Mutating a nanobody against the leucine-responsive regulatory protein

The target was the leucine-responsive regulatory protein from Pseudomonadota.

Target sequence: MQLDDFDKKILELMQKNSRIPTETIAEQIGLSTSAVQRRLKKMREEKVILNEIVVVAPQYLTHTMTFIAGMEIERDNYEVLARFKAWAKAKDNIQQIYYVTGQVDLMIVVTAADAVAYDAFIELLMQENPQIQRVKTHVVLDKPKQSFYVPLKEAQQ

Starting nanobody, numbered sequentially like the target: QVQLVESGGRLVQTGGSLRLSCAASGDTLSIYRMGWFRQAPGKEREFVAAISWDDGRTYYADSVAGRFTISRDNAKNTVALQMNSLKPEDTAIYYCAARARELSTGIRSYWGQGTQVTVSS

This is the structural model for those sequences.
């Protein structure tokens, strides 16, 4: 699907607040409400808008700790990454998985109730994925910003 | 650094028994868990058994539970795997593994070279 300038403006607003009324979008960008509604429907159908989620305040959750783990894999086996990906996608407490450059091969974001639960999870992970040779853990002490927002326009100088 | 040396792999008959041994050397104070994995021809390396250093708790894959017993040797830094009621499906290279803590807040696996176990029909 090719996005025009109106689609990009709609997406800018939606990325910041998906509950913004379509009337408000329409007024801000200079379209009718029905035109905005049609564009949103098409973007959802065409998977330009992949997902709409809520962010829950941590005090209402049980997995209140977050860990970022860098992982080293046996060098020379790219197929190993595909198998780990499949295993990890089934684990709800793995929030995010990144293939990265540098000293580690993967970074994962893991939620757990406490450090004991996290340690048990890493042992299970390494037991079921023996190709993971080393795990370095960073405990997240604070989350001052968490966002999925990505600008659709290039920043000015 | 940790070095692991396995011993005891050989040819045995179906229904037979075999004891594998693994000795750890080097920076062994960092080890908190040791165990065994195996790899059959054309298959991926899979977990078999482990024993925790701090409480002696043991863990087994479903495929070997009740037939295999992991234990820590009195000589320290040595683990053994007693394998009973062996089946042809147990044929594999058996690798000793150690999980160790690193000063940089890391966890690392160490592996031995492997010992071949062959179970004939």
């Amino acid at each position: 699907m090719q996005l025009d300038d109106f689609d990009k403006k709609i997406l800018e607003l939606m990325q910041k607040n998906s509950r913004i009324p379509t009337e408000t979008i329409a007024e801000q960008i200079g379209l009718s409400t029905s035109a905005v509604q049609r564009r949103l429907k098409k973007m959802r159908e065409e998977k330009v808008i992949l997902n709409e989620i809520v962010v829950v305040a941590p005090q209402y959750l049980t997995h209140t700790m977050t860990f970022i783990a860098g992982m080293e894999i046996e060098r020379d086996n790219y197929e190993v990454l595909a198998r780990f990906k499949a295993w990890a996608k089934a684990k709800d407490n793995i929030q995010q998985i990144y293939y990265v450059t540098g000293q580690v091969d993967l970074m994962i974001v893991v939620t757990a109730a406490d450090a004991v639960a996290y340690d048990a999870f890493i042992e299970l992970l390494m037991q079921e994925n023996p190709q993971i040779q080393r795990v370095k853990t960073h405990v997240v002490l604070d989350k001052p910003k968490q966002s999925f927002y990505v600008p659709l326009k290039e920043a000015q100088q | 650094q940790v070095q692991l040396v396995e011993s005891g792999g050989r040819l045995v008959q179906t229904g037979g028994s075999l004891r594998l041994s693994c000795a750890a050397s080097g920076d062994t104070l960092s080890i908190y868990r040791m165990g065994w994995f195996r790899q059959a021809p054309g298959k991926e390396r899979e977990f078999v058994a482990a024993i925790s250093w701090d409480d002696g708790r043991t863990y087994y894959a479903d495929s070997v539970a009740g037939r295999f017993t992991i234990s820590r040797d009195n000589a320290k830094n040595t683990v053994a795997l007693q394998m009973n009621s062996l089946k042809p499906e147990d044929t594999a290279i058996y690798y000793c593994a150690a999980r160790a803590r690193e000063l940089s807040t890391g966890i690392r696996s160490y592996w031995g070279q492997g010992t071949q176990v062959t179970v004939s029909s």

None of these binders was made or assayed; all structures and effects on binding are computed predictions.

1. The first candidate, Y32N+S109T, was predicted to bind more weakly than the starting nanobody, which remained the working design. In CDR1, Tyr32 had rested against the target's helical Glu123 and hydrogen-bonded to it, whereas the shorter asparagine made no lasting contact. In CDR3, Thr109 kept the serine's main-chain hydrogen bond to target Gln133. The loss at position 32 was therefore the likelier cause.

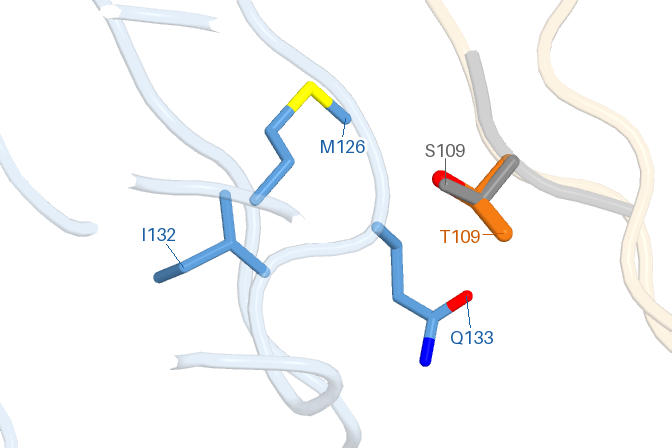
S109T beside target Met126, Ile132 and Gln133, with the old side chain gray, the new one orange and target residues blue. Dashes in these pictures mark polar contacts in a single prediction; the discussion ignores those that don't recur across predictions.

2. With T105D+R108Y, predicted binding was much weaker, and no reliable complex could be modelled. In CDR3, Thr105 had only grazed the target strand from Val135 to Thr137, while Arg108 had lain against target Arg134 despite their shared positive charge. Removing that repulsion might have seemed useful, but the added carboxylate or the rigid ring may have been hard to accommodate.

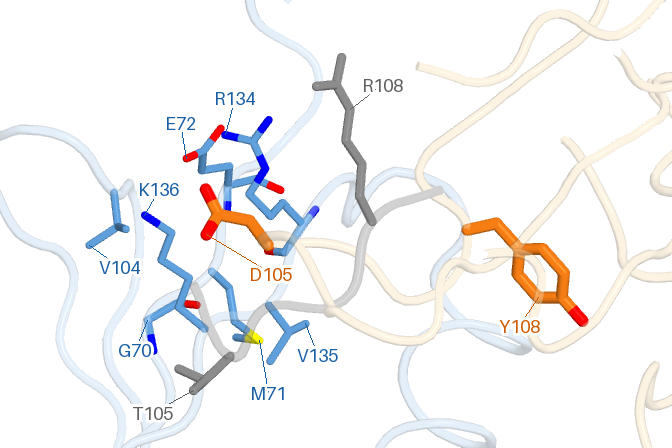
R108Y and T105D overlaid on the earlier complex, near target Arg134, Val135 and Lys136.

3. The CDR3 mutations E102D+G106R+I107P were predicted to be very harmful, leaving the binder's placement uncertain. Glu102 had formed a salt bridge with target Arg134, Gly106 had skimmed Val135 and Lys136, and Ile107 had touched Met126 while pairing its backbone with Val135. Proline lacks the amide hydrogen used in strand pairing, and the new arginine brought positive charge toward a basic surface. Either could have contributed, as could the aspartate's shorter reach.

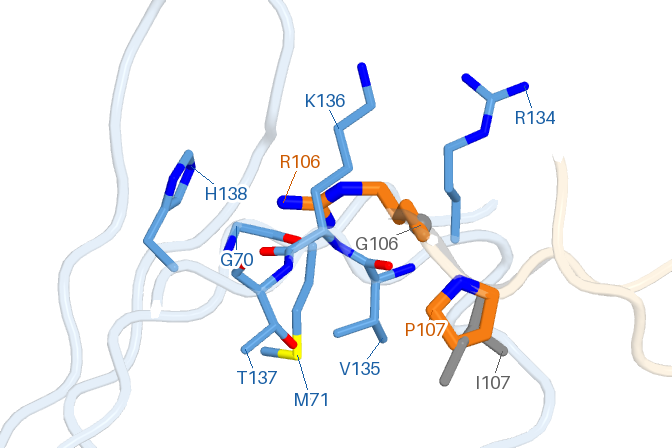
I107P and G106R superimposed on the earlier complex, along target Arg134 to His138.

4. R33Q+R99G+E102Y was predicted to bind far more weakly and gave no dependable structure. Arg33 in CDR1 and Arg99 in CDR3 had both formed salt bridges with target Glu123, and Arg99 had also leaned on Met126. Since Glu102 had paired with target Arg134, the candidate removed complementary charges from both the helix and the strand, probably too much to lose at once.

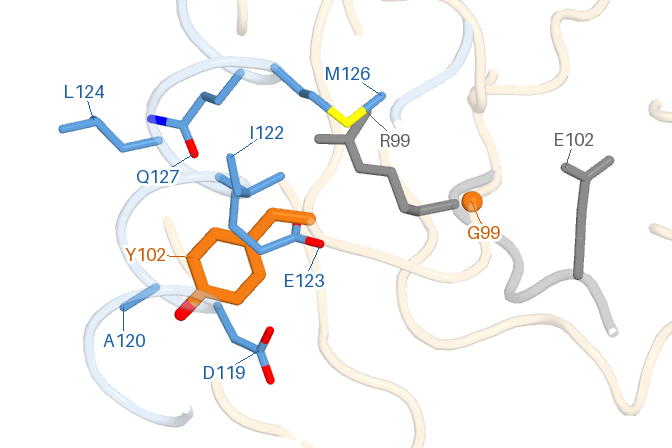
E102Y and R99G placed on the earlier complex, with target Asp119, Glu123, Met126 and Gln127.

5. Predicted binding was also much weaker for R33Y+R108Q+S109Y, whose docking was unresolved. Tyrosine could not reproduce Arg33's salt bridge to target Glu123. The other mutations replaced the binder residues lying against target Arg134 and bonded to the backbone of Gln133, so the damage could have arisen in either CDR1 or CDR3.

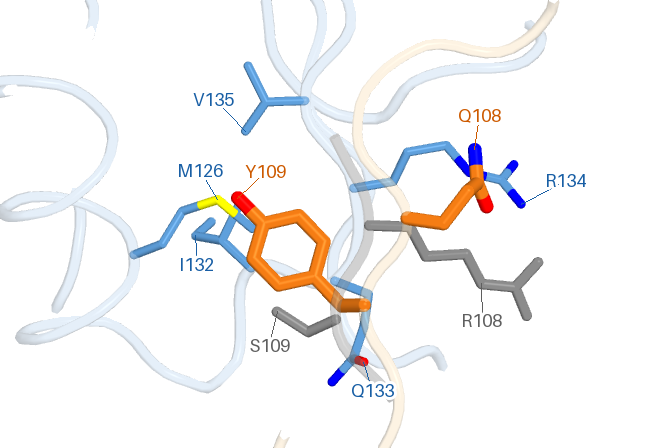
S109Y and R108Q overlaid on the earlier complex, beside target Met126, Gln133 and Arg134.

6. Y32K+I107W was predicted to be harmful. Trp107 preserved the isoleucine's contacts with target Met126 and Val135 and added a hydrogen bond to Asp119. Binder Arg101 also gained a salt bridge to Asp119, and Arg33 a hydrogen bond to Gln127. However, Lys32 did not maintain the tyrosine's hold on target Glu123, and framework Trp111 lost its hydrogen bond to Gln133. The new contacts apparently did not repay these losses.

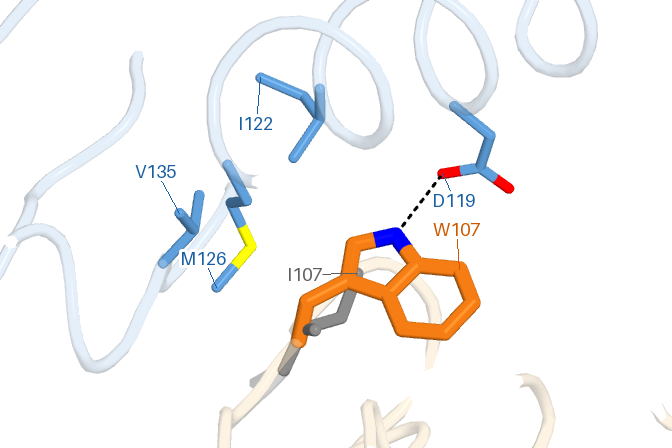
I107W among target Asp119, Ile122, Met126 and Val135.

7. The candidate G106A+R108W+S109N was predicted to bind much more weakly, with no trustworthy binding geometry. All the mutations fell in the CDR3 segment that had run along the target strand from Gln133 to Lys136. A bulky indole in place of Arg108, next to target Arg134, may have disturbed that pairing, although the smaller changes could not be excluded.

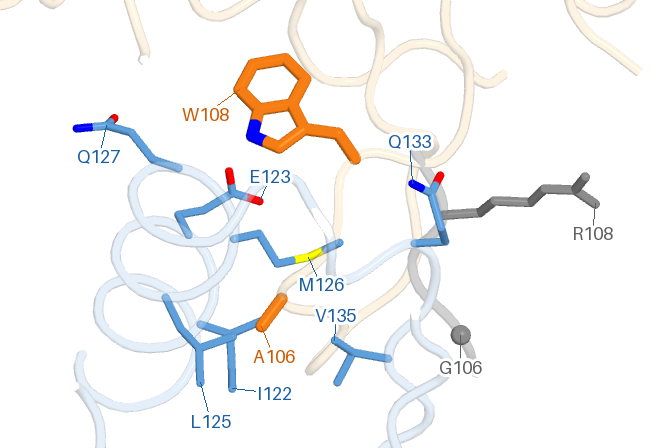
R108W and G106A superimposed on the earlier complex, with target Met126, Gln133 and Val135.

8. For R99H+R108L, predicted binding was far weaker and the complex was poorly defined. Histidine, shorter than arginine and mostly neutral, was unlikely to preserve the salt bridge from position 99 to target Glu123. Leucine removed the charge facing target Arg134 but offered no polar group to that polar surface. Their separate effects were unknown.

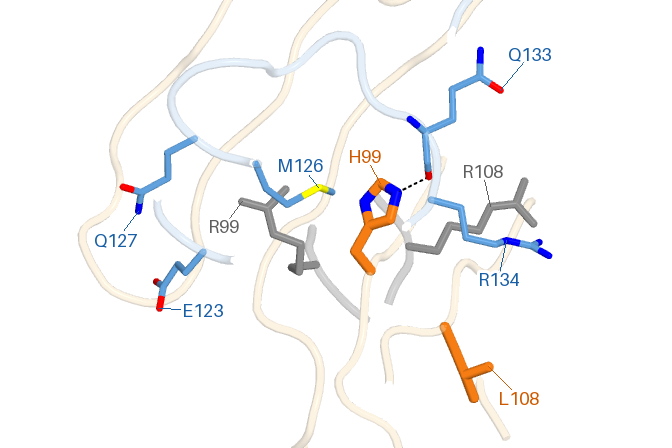
R99H and R108L near target Glu123, Met126, Gln133 and Arg134.

9. Y32G+E102P was predicted to be severely harmful, and the binder found no convincing position. Glycine removed the ring and hydroxyl that had met target Glu123, while proline removed the carboxylate that had met Arg134. Both mutations may also have altered the shapes of their loops, one by loosening the backbone and the other by constraining it.

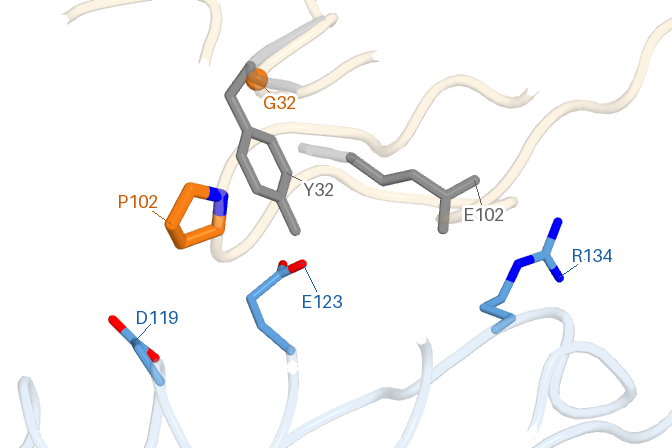
E102P and Y32G set on the earlier complex, with target Asp119, Glu123 and Arg134.

10. Y32R+R99K+E102V gave much weaker predicted binding, again without a credible arrangement of the chains. Positions 32 and 99 had both contacted target Glu123, and arginine and lysine matched it in charge. That match was evidently not enough in a candidate that also gave up the tyrosine ring and Glu102's salt bridge to target Arg134.

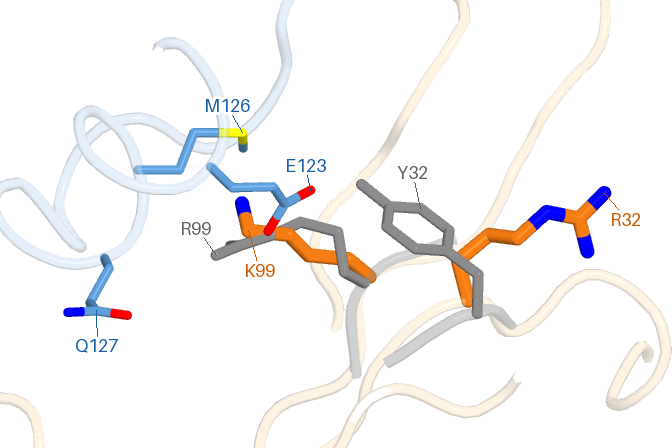
R99K and Y32R overlaid on the earlier complex, facing target Glu123, Met126 and Gln127.

11. T105S+G106E was predicted to bind more tightly and became the working design. Both original CDR3 residues had only brushed the target strand. Ser105 now made a main-chain hydrogen bond to target Thr137, extending the pairing, and Glu106 lay against Arg134 and Lys136, taking over the Arg134 salt bridge as binder Glu102 let go. An acid suited this basic patch, though the gain could not be assigned to one mutation.

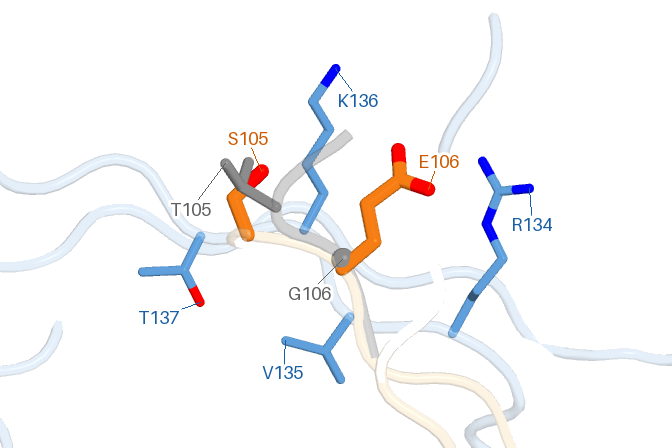
G106E and T105S along target Arg134, Val135, Lys136 and Thr137.

12. Against this new working design, R99E+I107F was predicted to be very harmful. Glu99 still touched target Met126 but lost the salt bridge to Glu123, and binder Tyr32 and Arg33 lost their polar bonds to that residue too. Placing one acid near another probably unsettled the whole cluster. Phe107 kept its backbone bond to target Val135 but exchanged contact with Met126 for Asp119, Ile122 and Val135.

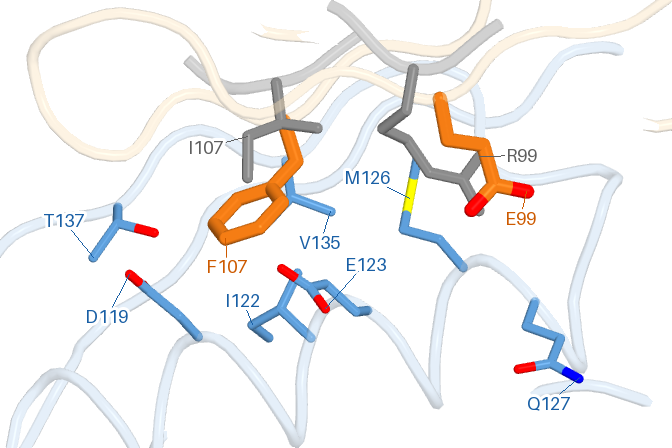
I107F and R99E with target Asp119, Ile122, Glu123, Met126 and Val135.

13. Predicted binding was weaker with Y32K+I107V+S109G. This time Lys32 formed salt bridges with target Asp119 and Glu123 in place of the tyrosine's hydrogen bond. Val107 retained the contacts with target Met126 and Val135, and Gly109 the backbone bond to Gln133. The contacts thus did not explain the decline; a smaller hydrophobic side chain or a more flexible CDR3 may have played a part.

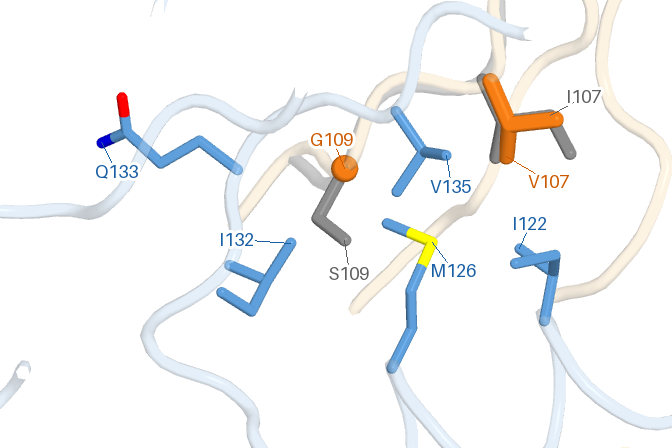
I107V and S109G near target Ile122, Met126, Gln133 and Val135.

14. R33Y+E106T+I107L was predicted to bind far more weakly than the working design. Tyr33 hydrogen-bonded to target Gln127 but gave up the salt bridge to Glu123. Thr106 still touched target Arg134, without the glutamate's salt bridge or its contact with Lys136. Because Leu107 reproduced the isoleucine's contacts, the lost charge pairs were the more plausible explanation.

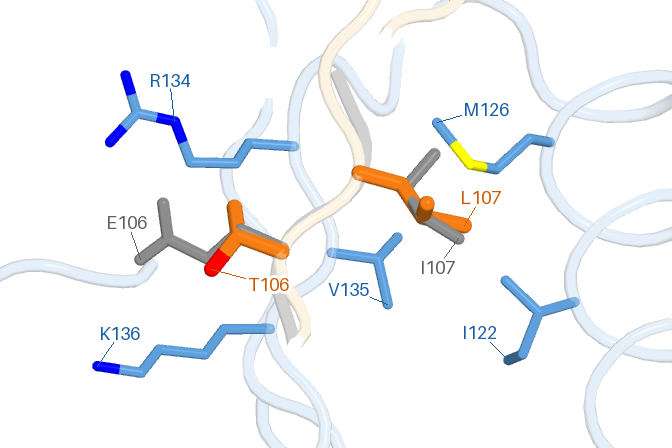
I107L and E106T beside target Met126, Arg134, Val135 and Lys136.

15. With R99Q+R108K+S109R, predicted binding was stronger, and the candidate became the working design. Arg109 kept the serine's backbone bond to target Gln133, while its long side chain lay against Met126, Pro130 and Gln133 and hydrogen-bonded to the main chain of Met126, Asn129 and Ile132. A guanidinium group suits the carbonyl oxygens exposed where a helix gives way to a loop, so this was the likeliest source of the gain. Gln99 replaced the salt bridge to target Glu123 with a hydrogen bond and stayed against Met126. Lys108 still set a positive charge beside target Arg134.

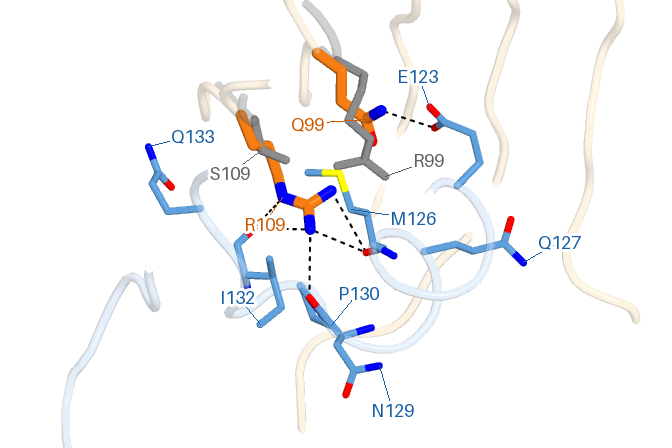
S109R and R99Q with target Glu123, Met126, Asn129, Pro130, Ile132 and Gln133.

16. The CDR3 mutations E102L+L103S+K108T were predicted to be helpful and were carried into the working design. Thr108 removed the like charge beside target Arg134 and hydrogen-bonded to both the side chain and backbone of Gln133. Leu102 settled against Arg134, which Glu102 had by then scarcely reached, and position 103 had no persistent target contact before or after. Binder Ile107 shifted its side-chain contact from Met126 to Val135, and Arg109 gained a bond to the backbone of Pro130. Relieved repulsion and a closer fit probably both contributed.

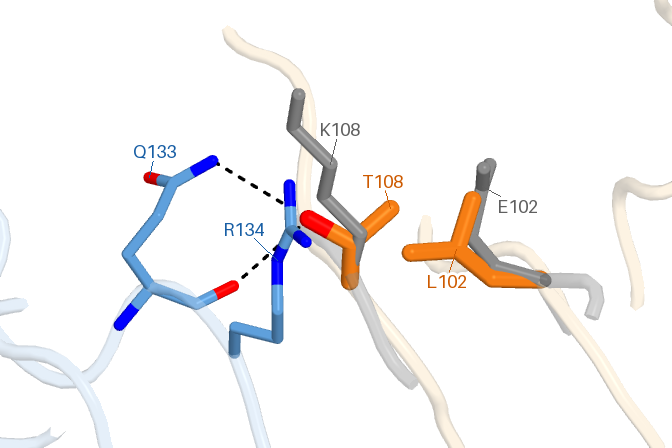
K108T and E102L next to target Gln133 and Arg134.

17. Y59K+T108Y was predicted to bind much more weakly and yielded no reliable complex, so the working design was kept. Tyr59 in CDR2 had made no lasting target contact, whereas Thr108 had been hydrogen-bonded to target Gln133. Suspicion fell mainly on the ring at position 108, as in candidates 2 and 7, although an indirect effect of Lys59 remained possible.

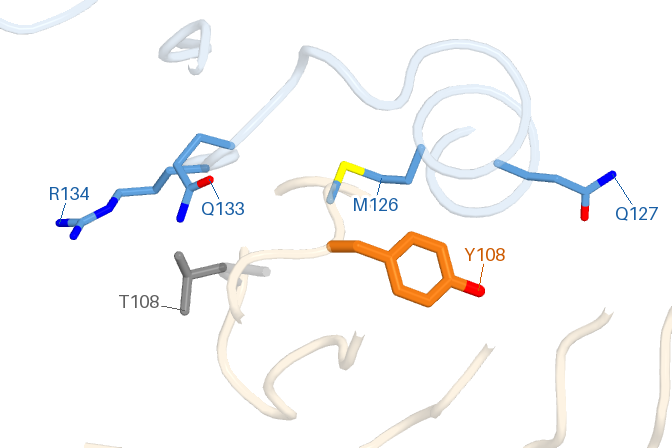
T108Y superimposed on the earlier complex, near target Met126, Gln127, Gln133 and Arg134.

The best design was candidate 16, which differed from the start by R99Q+E102L+L103S+T105S+G106E+R108T+S109R. It was predicted to bind far more tightly than the starting nanobody, through a confidently modelled interface.

Final sequence: QVQLVESGGRLVQTGGSLRLSCAASGDTLSIYRMGWFRQAPGKEREFVAAISWDDGRTYYADSVAGRFTISRDNAKNTVALQMNSLKPEDTAIYYCAAQARLSSSEITRYWGQGTQVTVSS

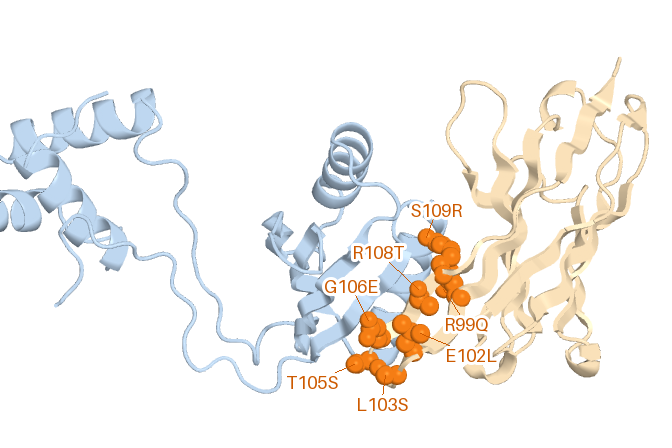
The whole final complex, with the target pale blue, the binder pale orange and side chains that differ from the start as orange spheres.

Against this target, the predictions favored a CDR3 that paired its backbone with the strand from Gln133 to Thr137, through binder positions 105, 107 and 109. The preferred side chains were serine at 105, glutamate at 106 for target Arg134 and Lys136, isoleucine at 107 against Val135, and a small hydrogen-bonding threonine at 108 for Gln133. Arginine at 109 engaged the target backbone between Met126 and Ile132, and leucine suited 102 once Glu106 supplied the salt bridge.

On the target helix, the predictions favored keeping binder Tyr32 and Arg33 at Glu123, with a long hydrogen-bond donor, glutamine or arginine, at 99. The framework contacts were never mutated and completed the interface: Phe37 and Phe47 met target Gln127, Phe37, Arg45 and Trp111 met Pro130, and Glu44 paired with Arg83.

The predictions argued against replacing Tyr32, Arg33 or Ile107, placing an acid at 99 or an aromatic ring at 108, introducing proline into CDR3, and leaving target Arg134 without an acidic partner. Because every candidate carried several mutations, these preferences were inferred from combinations and were not established for any residue alone.